The target is the UPF0235 family protein C882_4304 from Alphaproteobacteria, or possibly one domain of it. Its site combines an N-terminal loop, neighboring strands and one face of a C-terminal helix.

Target sequence: MAAADPDIADAPPLEPCARGVRLFVRLTPKASRNALQGLAADADGGRVLKVAVTAVPENGKANQALVKLLAKVWKLPKSAVSITAGATDRRKTLLIESDDPQALADHLWERMRDHG

Starting nanobody (VHH) sequence: EVQLVESGGGLVQPGGSLRLSCAASGRSLILYLRAWYRQAPGKGRELVAGINYLGRTGYADSVKGRFTISRDNAKNTLYLQMNSLRPEDTAVYYCAAVFPPLGTRYTLSADDFDYWGQGTLVTVSS

Predicted complex (target, then binder):
């Protein structure tokens, strides 16, 4: 392979799929504030969006706060946002439903780049 | 439907310069991994340069310091500035794009790219 920087194959923290956009998140519960905290490299070689919530991790409370925060910040219907993997793990996969997955992915990236 | 169209190829003397362009249509490629490949007669297609969604770049050793990849996302266009051209740079140059999957699932192999232009011929005549 060419002497390309290994980070050039880096994947963004989201990907379009048939139902919308999959979003990859690392959630920190019991934080001092609710906030998007930018991007981080993940052990799997991609990127995740770091998100902090004040809610405790128990009984799905942190998961509910995560969905609520993302829906609010990105002005999405709360019903369009769901956790599809990692419900009991700090590393989570969310689905954000859309009839135009590529357009949503571009939109969310612009929002992340500006605020996160 | 994504379409890629290269331009800017031609005949140039050794030591000369050319700037290749790749205009994309059908959708924005801001999140895409984009690359220039080239194929010399009788040889396989090789990676020349790539640029990812963060703007990070990588280059083949044979072109490092002479070629610069860049992009203009507002124009949905990828560029390759080629300076100090040599006869061995003679090839058909292709632009390519893929939405990278999570992690390293898709390597920088030509087989991993979903969209390709038609190619533009660069001839460096000694």
């Amino acid at each position: 392979m060419a002497a390309a920087d290994p980070d050039i194959a880096d994947a963004p923290p989201l990907e379009p799929c048939a139902r919308g956009v999959r979003l990859f998140v690392r959630l920190t519960p019991k934080a001092s504030r609710n906030a998007l905290q930018g991007l981080a490299a993940d052990a799997d070689g991609g990127r995740v969006l770091k998100v902090a919530v004040t809610a405790v991790p128990e009984n799905g409370k942190a998961n509910q706060a995560l969905v609520k925060l993302l829906a609010k910040v990105w002005k999405l219907p709360k019903s369009a946002v769901s956790i599809t993997a990692g419900a009991t793990d700090r590393r989570k996969t969310l689905l954000i439903e859309s009839d135009d997955p590529q357009a949503l992915a571009d939109h969310l990236w612009e929002r992340m780049r500006d605020h996160g | 439907e994504v379409q890629l169209v290269e331009s800017g190829g031609g005949l140039v003397q050794p030591g000369g310069s050319l700037r290749l362009s790749c205009a994309a249509s059908g959708r924005s490629l801001i999140l895409y991994l984009r690359a220039w490949y080239r194929q010399a007669p009788g040889k396989g297609r090789e990676l020349v340069a790539g640029i990812n969604y963060l703007g990070r770049t990588g280059y083949a050793d044979s072109v490092k310091g002479r070629f610069t990849i860049s992009r203009d996302n507002a124009k949905n266009t990828l560029y390759l500035q080629m300076n100090s051209l040599r006869p061995e740079d003679t090839a058909v140059y292709y632009c390519a794009a893929v939405f990278p999957p999570l992690g390293t699932r898709y390597t920088l192999s030509a087989d991993d790219f979903d969209y390709w232009g038609q190619g533009t011929l660069v001839t460096v005549s000694s």

Residues are numbered sequentially along each chain, not by an antibody scheme. All structures, and every gain, loss or lack of change in binding, are computational estimates rather than measurements. Each variant is made by editing the incumbent, the best binder so far, which stays in place unless outranked.

## Variant 1: p.Arg27Lys/p.Arg56Lys

Arg27 in CDR1 hydrogen-bonds to target Gln102, while Arg56 in CDR2 lies near the like-charged target Arg47. Should both become lysine, predicted recognition continues about unaltered, and the edits are set aside. Lys27 only grazes Gln102, Lys56 preserves the charge conflict, and binder Ile30 loses its packing on target Trp109, apparently at little net cost.

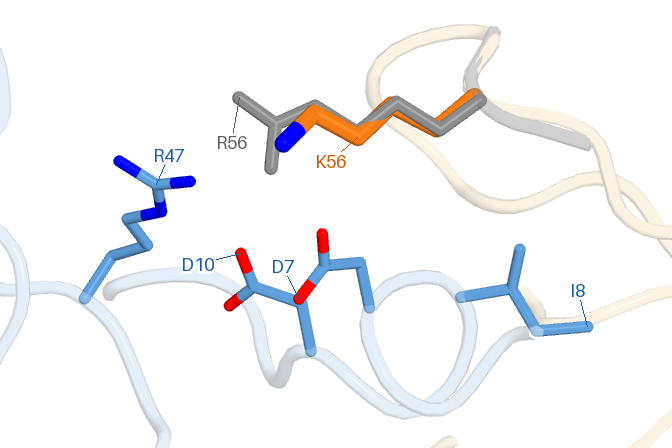
The p.Arg56Lys edit near target Asp7, Asp10 and Arg47, with the old side chain gray, the new one orange and target residues blue. In every panel, a dashed line is a polar contact in that particular model; a bond that most other predictions lack is treated as absent in the text.

## Variant 2: p.Ile51Met/p.Tyr59Met/p.Gly103Tyr

In CDR2, Ile51 has no stable contact and Tyr59 brushes target Ala3 and Ala4; Gly103 in CDR3 skims target Asp44 to Gly46. With these edits in place, predicted binding falls sharply. The new side chains make only marginal contacts, which do not explain the loss.

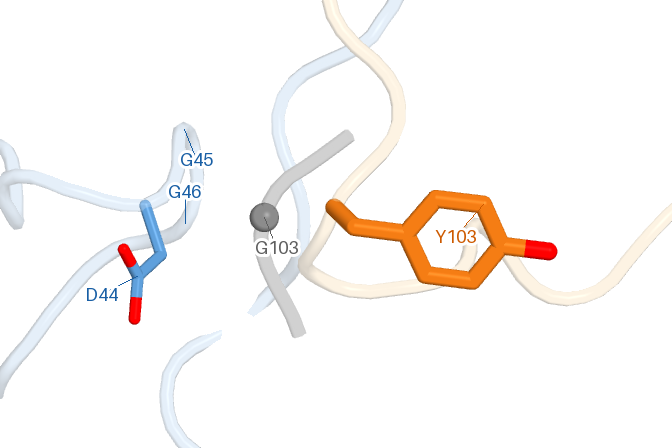
The p.Gly103Tyr edit beside target Asp44, Gly45 and Gly46.

## Variant 3: p.Ile30Gln/p.Gly58Ala

Ile30 in CDR1 rests on target Trp109, and Gly58 in CDR2 scarcely reaches target Asp5 and Ile8. For this variant, modeled association is favored over the incumbent, and both edits are carried forward. Gln30 keeps the Trp109 contact and adds a hydrogen bond to target Glu110, while the Ala58 methyl group packs against Asp5 and Ile8. Either could account for the gain.

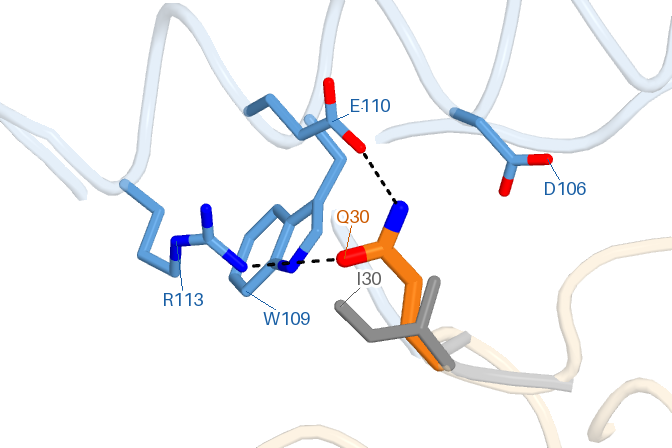
The p.Ile30Gln edit with target Asp106, Trp109 and Glu110.

## Variant 4: p.Leu31Val/p.Gly103His

Leu31 in CDR1 nestles among target Pro12, Leu14, Ala105 and Trp109, whereas Gly103 grazes target Asp44. When the pair is modeled, the complex is strongly destabilized. Val31 retains only Trp109, and His103 remains peripheral. The shorter valine probably cannot span loop and helix, although the histidine may also contribute.

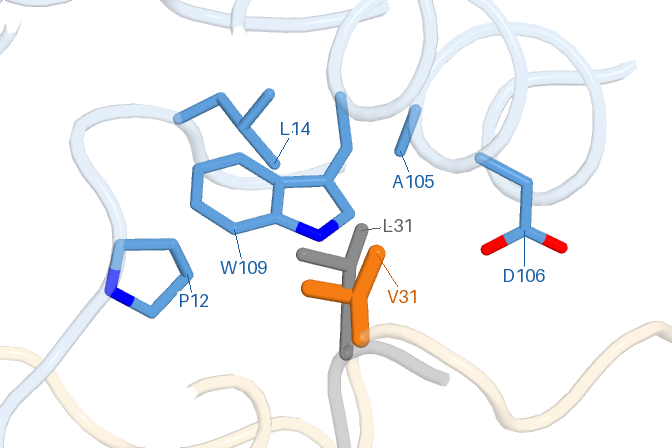
The p.Leu31Val edit among target Pro12, Leu14, Ala105 and Trp109.

## Variant 5: p.Pro100Val/p.Pro101Ala/p.Asp112Asn

In CDR3, Pro100 lies against target Pro12, Pro101 brushes target Ala11, and Asp112 has no lasting contact. Should all three edits be made, recognition is predicted to improve, so this becomes the incumbent. Val100 packs against target Ala9 and Ala11, and binder Leu102 trades target Glu15 for Ala11; Ala101 and Asn112 make little or no contact. Removing the prolines may let the loop settle differently, but no edit is isolated.

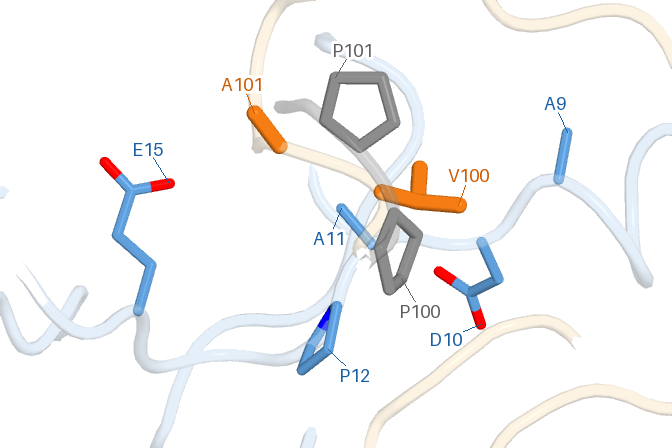
The p.Pro100Val/p.Pro101Ala edits along target Ala9 to Pro12 and Glu15.

## Variant 6: p.Tyr53Ser/p.Ala58Gly

Tyr53 in CDR2 covers target Asp10 to Pro13 and Trp109, hydrogen-bonding to the Ala11 backbone; Ala58 meets target Ile8. With both edits in place, predicted binding falls steeply. No reliable pose emerges, plausibly because both edits remove packing surface.

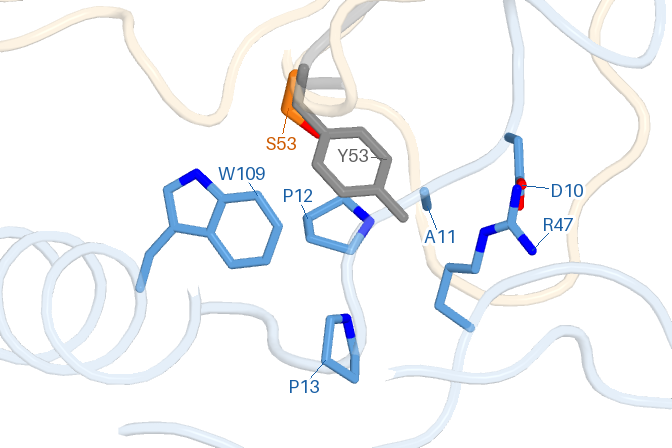
The p.Tyr53Ser edit with target Asp10 to Pro13 and Trp109.

## Variant 7: p.Tyr53Asn/p.Leu108Asp

Tyr53 bridges the target's loop and helix, and Leu108 in CDR3 leans on target Ile8. For this binder, computed association is heavily disfavored relative to the incumbent. Its placement is uncertain, but an amide and a carboxylate are likely poor substitutes at these largely nonpolar contacts.

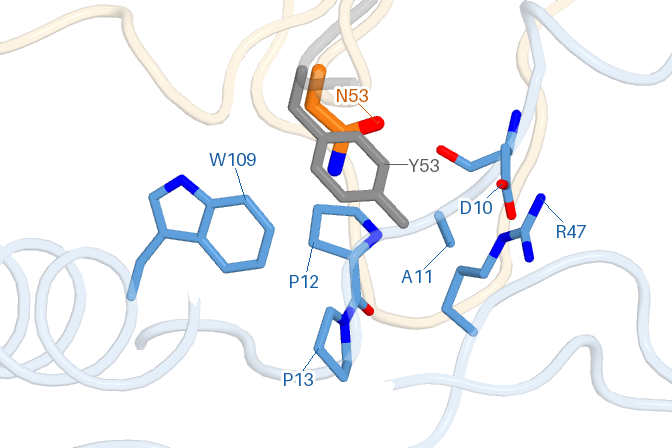
The p.Tyr53Asn edit, overlaid on the incumbent's pose, near target Pro12 and Trp109.

## Variant 8: p.Gln30Ile/p.Ala101Pro

Gln30 engages target Trp109 and Glu110, while Ala101 lightly touches target Ala11 and Glu15. When these reversions are modeled, the complex is greatly destabilized. Ile30 merely grazes target Gly116, and Pro101 target Trp109; binder Arg27 and Leu31 lose their packing on target Gln102 and Leu14, respectively. The starting design accommodates both restored residues, so their effect probably depends on context.

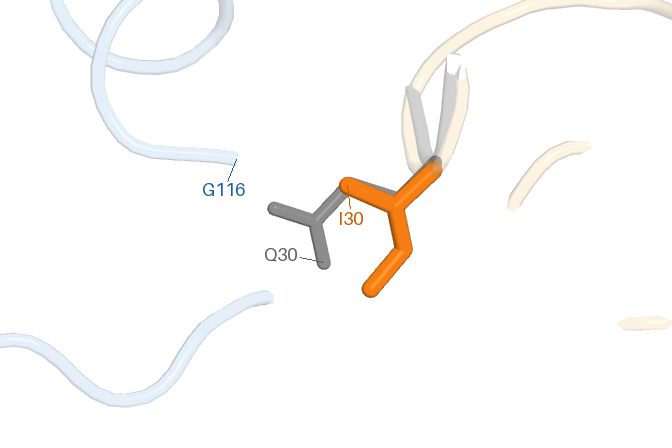
The p.Gln30Ile edit near target Gly116, with the incumbent overlaid on the new pose.

## Variant 9: p.Gly50Glu/p.Leu54Asn/p.Gly103Ser

Leu54 in CDR2 packs against target Trp109, while Gly50 and Gly103 skim target Ile8 and Asp44, respectively. With these edits in place, expected binding drops markedly. The model finds no dependable pose; lost tryptophan packing or a new charge beside Ile8 could be responsible.

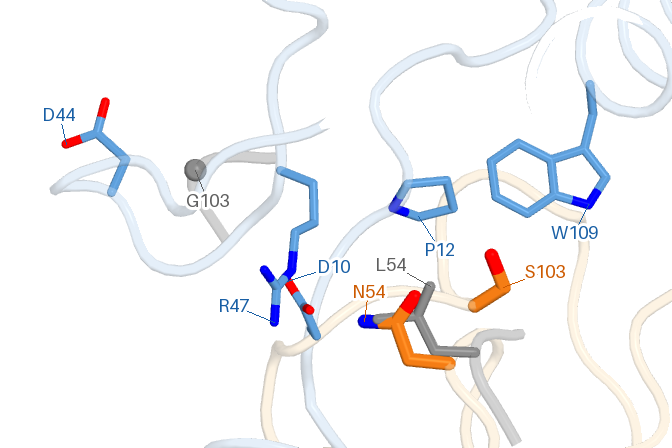
The p.Leu54Asn/p.Gly103Ser edits, overlaid on the incumbent's pose, with target Asp44, Arg47 and Trp109.

## Variant 10: p.Gln30Tyr/p.Leu31Val

Gln30 hydrogen-bonds to target Glu110, and Leu31 sits between target Pro12 and Trp109. For the binder carrying both edits, predicted association is strongly disfavored. The pose is unresolved. Valine is a plausible cause, as in variant 4, though the bulky tyrosine cannot be excluded.

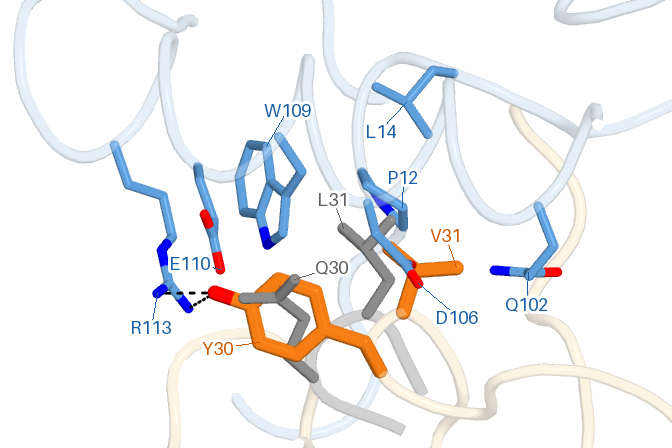
The p.Gln30Tyr/p.Leu31Val edits with target Pro12, Trp109 and Glu110.

## Variant 11: p.Leu54Glu/p.Phe99Val

Leu54 contacts target Trp109, and Phe99 in CDR3 lies across target Pro12, Glu15 and Pro16. When these edits are modeled, the complex is severely destabilized. The pose shifts: Glu54 forms a salt bridge with target Arg47, Val99 has no persistent contact, and binder Tyr53 leaves target Pro13. The ion pair seemingly cannot repay the lost packing.

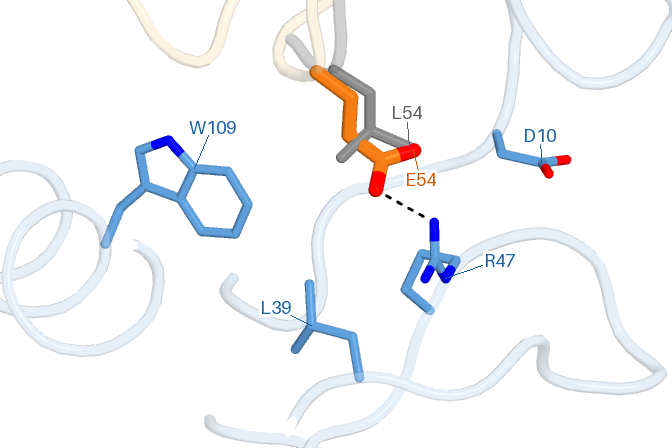
The p.Leu54Glu edit with target Leu39, Arg47 and Trp109.

## Variant 12: p.Leu31Asn/p.Tyr53Val

Leu31 and Tyr53 both press against target Pro12 and Trp109. Should these edits be made, recognition is expected to deteriorate greatly. No trustworthy pose results, perhaps because a polar residue and a short branched one leave this hydrophobic patch poorly covered.

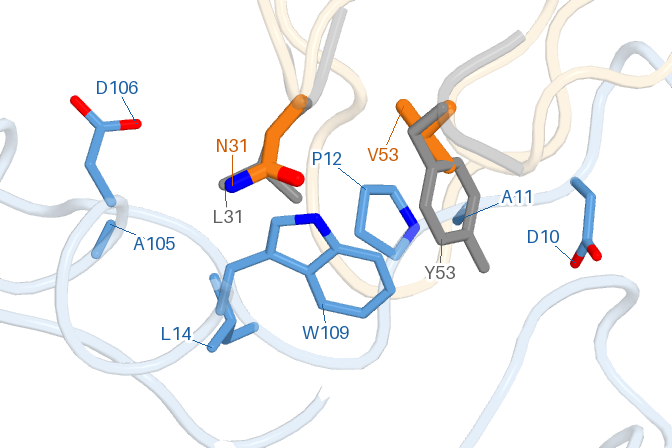
The p.Leu31Asn/p.Tyr53Val edits, overlaid on the incumbent's pose, around target Pro12 and Trp109.

## Variant 13: p.Gln30Lys/p.Leu31Arg

Gln30 and Leu31 share target Trp109, with Gln30 also bonding to Glu110. With two basic residues in their place, computed binding falls far below the incumbent's. The binder cannot be placed reliably. Although the target helix carries acidic residues, the nonpolar space around Leu31 probably suits arginine badly.

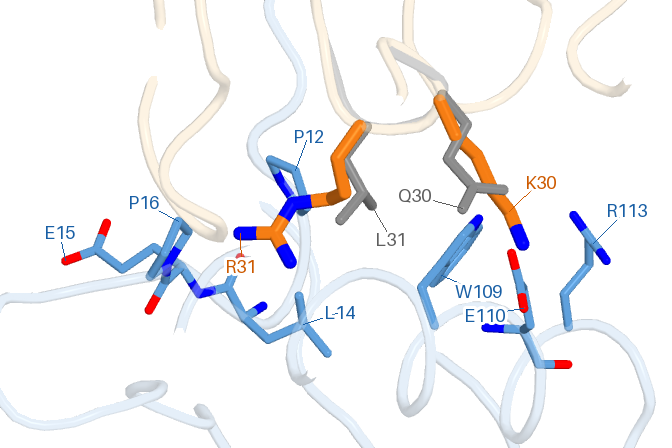
The p.Gln30Lys/p.Leu31Arg edits, overlaid on the incumbent's pose, near target Pro12, Trp109 and Glu110.

## Variant 14: p.Gln30Tyr/p.Tyr53Asn

Gln30 holds target Trp109 and Glu110, while Tyr53 links Trp109 to the target's N-terminal loop. For this variant, modeled association is heavily disfavored. No definite pose is found, and since each edit also appears in an earlier large loss, their effects cannot be separated.

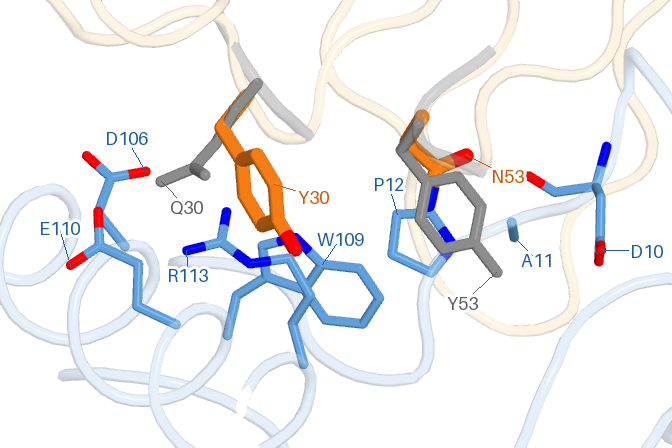
The p.Gln30Tyr/p.Tyr53Asn edits, overlaid on the incumbent's pose, with target Pro12, Trp109 and Glu110.

## Variant 15: p.Tyr53Phe/p.Leu102Arg

Tyr53 supplements its packing with a hydrogen bond to the target Ala11 backbone; Leu102 in CDR3 rests on target Ala11 and Phe24. Should both edits be made, predicted recognition improves, and the pair is carried forward.

Phe53 gives up the hydrogen bond but keeps the ring's packing and adds target Arg47. Arg102 packs against target Phe24 and Gly46, hydrogen-bonds to the target backbone at Pro12 and Arg47, and forms salt bridges with target Asp42 and Asp44. Binder Leu31 loses target Leu14. Arginine plausibly fits because its aliphatic stem stands in for leucine while its charged tip reaches the acids, although neither edit is tested alone.

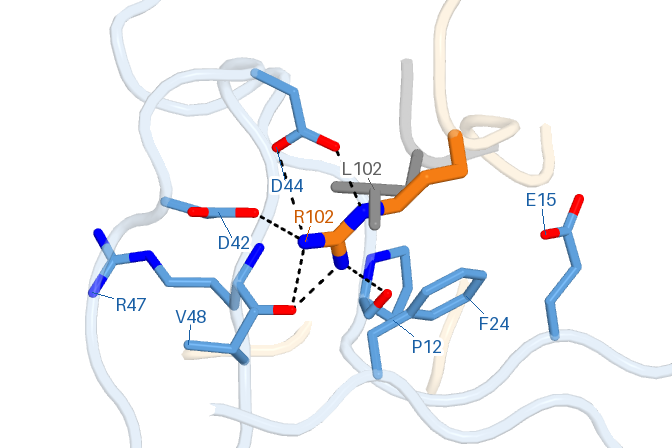
The p.Leu102Arg edit among target Pro12, Phe24, Asp42, Asp44 and Arg47.

## Variant 16: p.Leu31Asp/p.Leu108Ile

Leu31 contacts target Pro12, Ala105 and Trp109, and Leu108 contacts target Ala4 and Ile8. When these edits are modeled, the complex is strongly destabilized. There is no credible pose to inspect, but burying a carboxylate seems a likelier cause than exchanging leucine for its isomer.

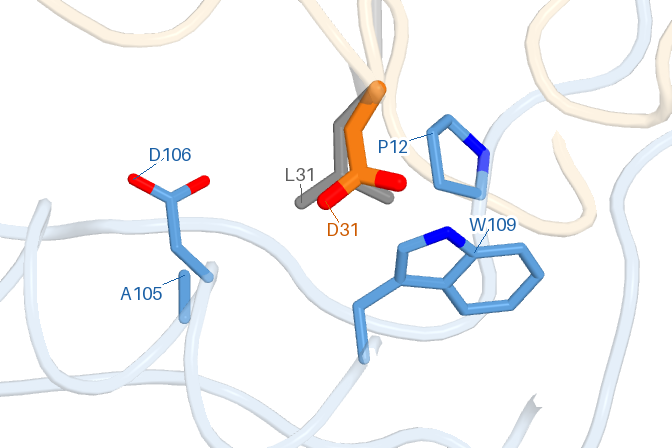
The p.Leu31Asp edit, overlaid on the incumbent's pose, beside target Pro12, Ala105 and Trp109.

## Variant 17: p.Phe53Ser/p.Arg105Lys

Phe53 spans target Asp10 to Pro13, Arg47 and Trp109, while Arg105 in CDR3 brushes target Asp44 and Gly45. Should these edits be made, predicted recognition deteriorates. Ser53 keeps only Trp109, and Lys105 has no stable contact. Binder Arg102 loses its bond to target Pro12, and binder Leu108 leaves target Ala4.

Binder Gln30 gains packing on target Asp106 and binder Asn52 a hydrogen bond to target Asp10, but binder Arg71 nears the like-charged target Arg113. Loss of the ring is the likeliest cause, consistent with every other nonaromatic replacement here.

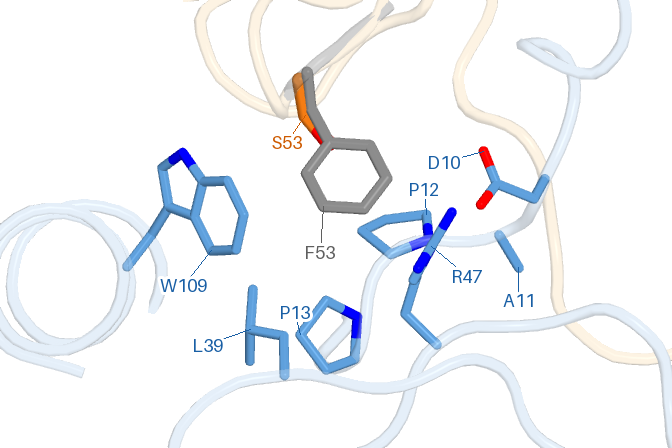
The p.Phe53Ser edit with target Asp10 to Pro13, Arg47 and Trp109.

## The resulting design

Variant 15 is the best overall and is predicted to bind far better than the starting nanobody. It carries p.Ile30Gln/p.Tyr53Phe/p.Gly58Ala/p.Pro100Val/p.Pro101Ala/p.Leu102Arg/p.Asp112Asn, and its interface is modeled with confidence.

Final sequence: EVQLVESGGGLVQPGGSLRLSCAASGRSLQLYLRAWYRQAPGKGRELVAGINFLGRTAYADSVKGRFTISRDNAKNTLYLQMNSLRPEDTAVYYCAAVFVARGTRYTLSADNFDYWGQGTLVTVSS

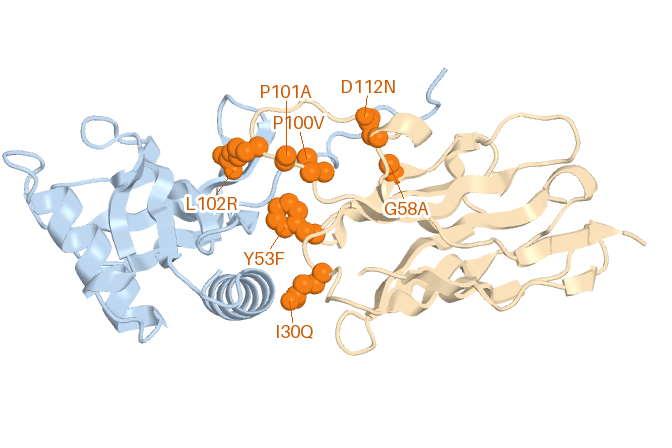
The final complex, with the target pale blue, the binder pale orange and side chains that differ from the start as orange spheres.

The predictions favor a hydrophobic center around target Pro12 and Trp109, supplied by leucines at binder positions 31 and 54 and aromatic rings at 53 and 99; the hydroxyl at 53 appears dispensable. Along the target's N-terminal loop, they favor nonpolar packing from binder Leu33, Ala58, Val100 and Leu108.

Polar groups appear most useful where they preserve packing while reaching acidic partners, as binder Gln30 does with target Asp106 and Glu110, and binder Arg102 with target Asp42 and Asp44. Because the edits come in combinations, these preferences remain inferences. What the predictions most consistently disfavor is shortening Leu31 or making it polar or charged, removing the ring at 53, and giving up central packing, even in exchange for a salt bridge.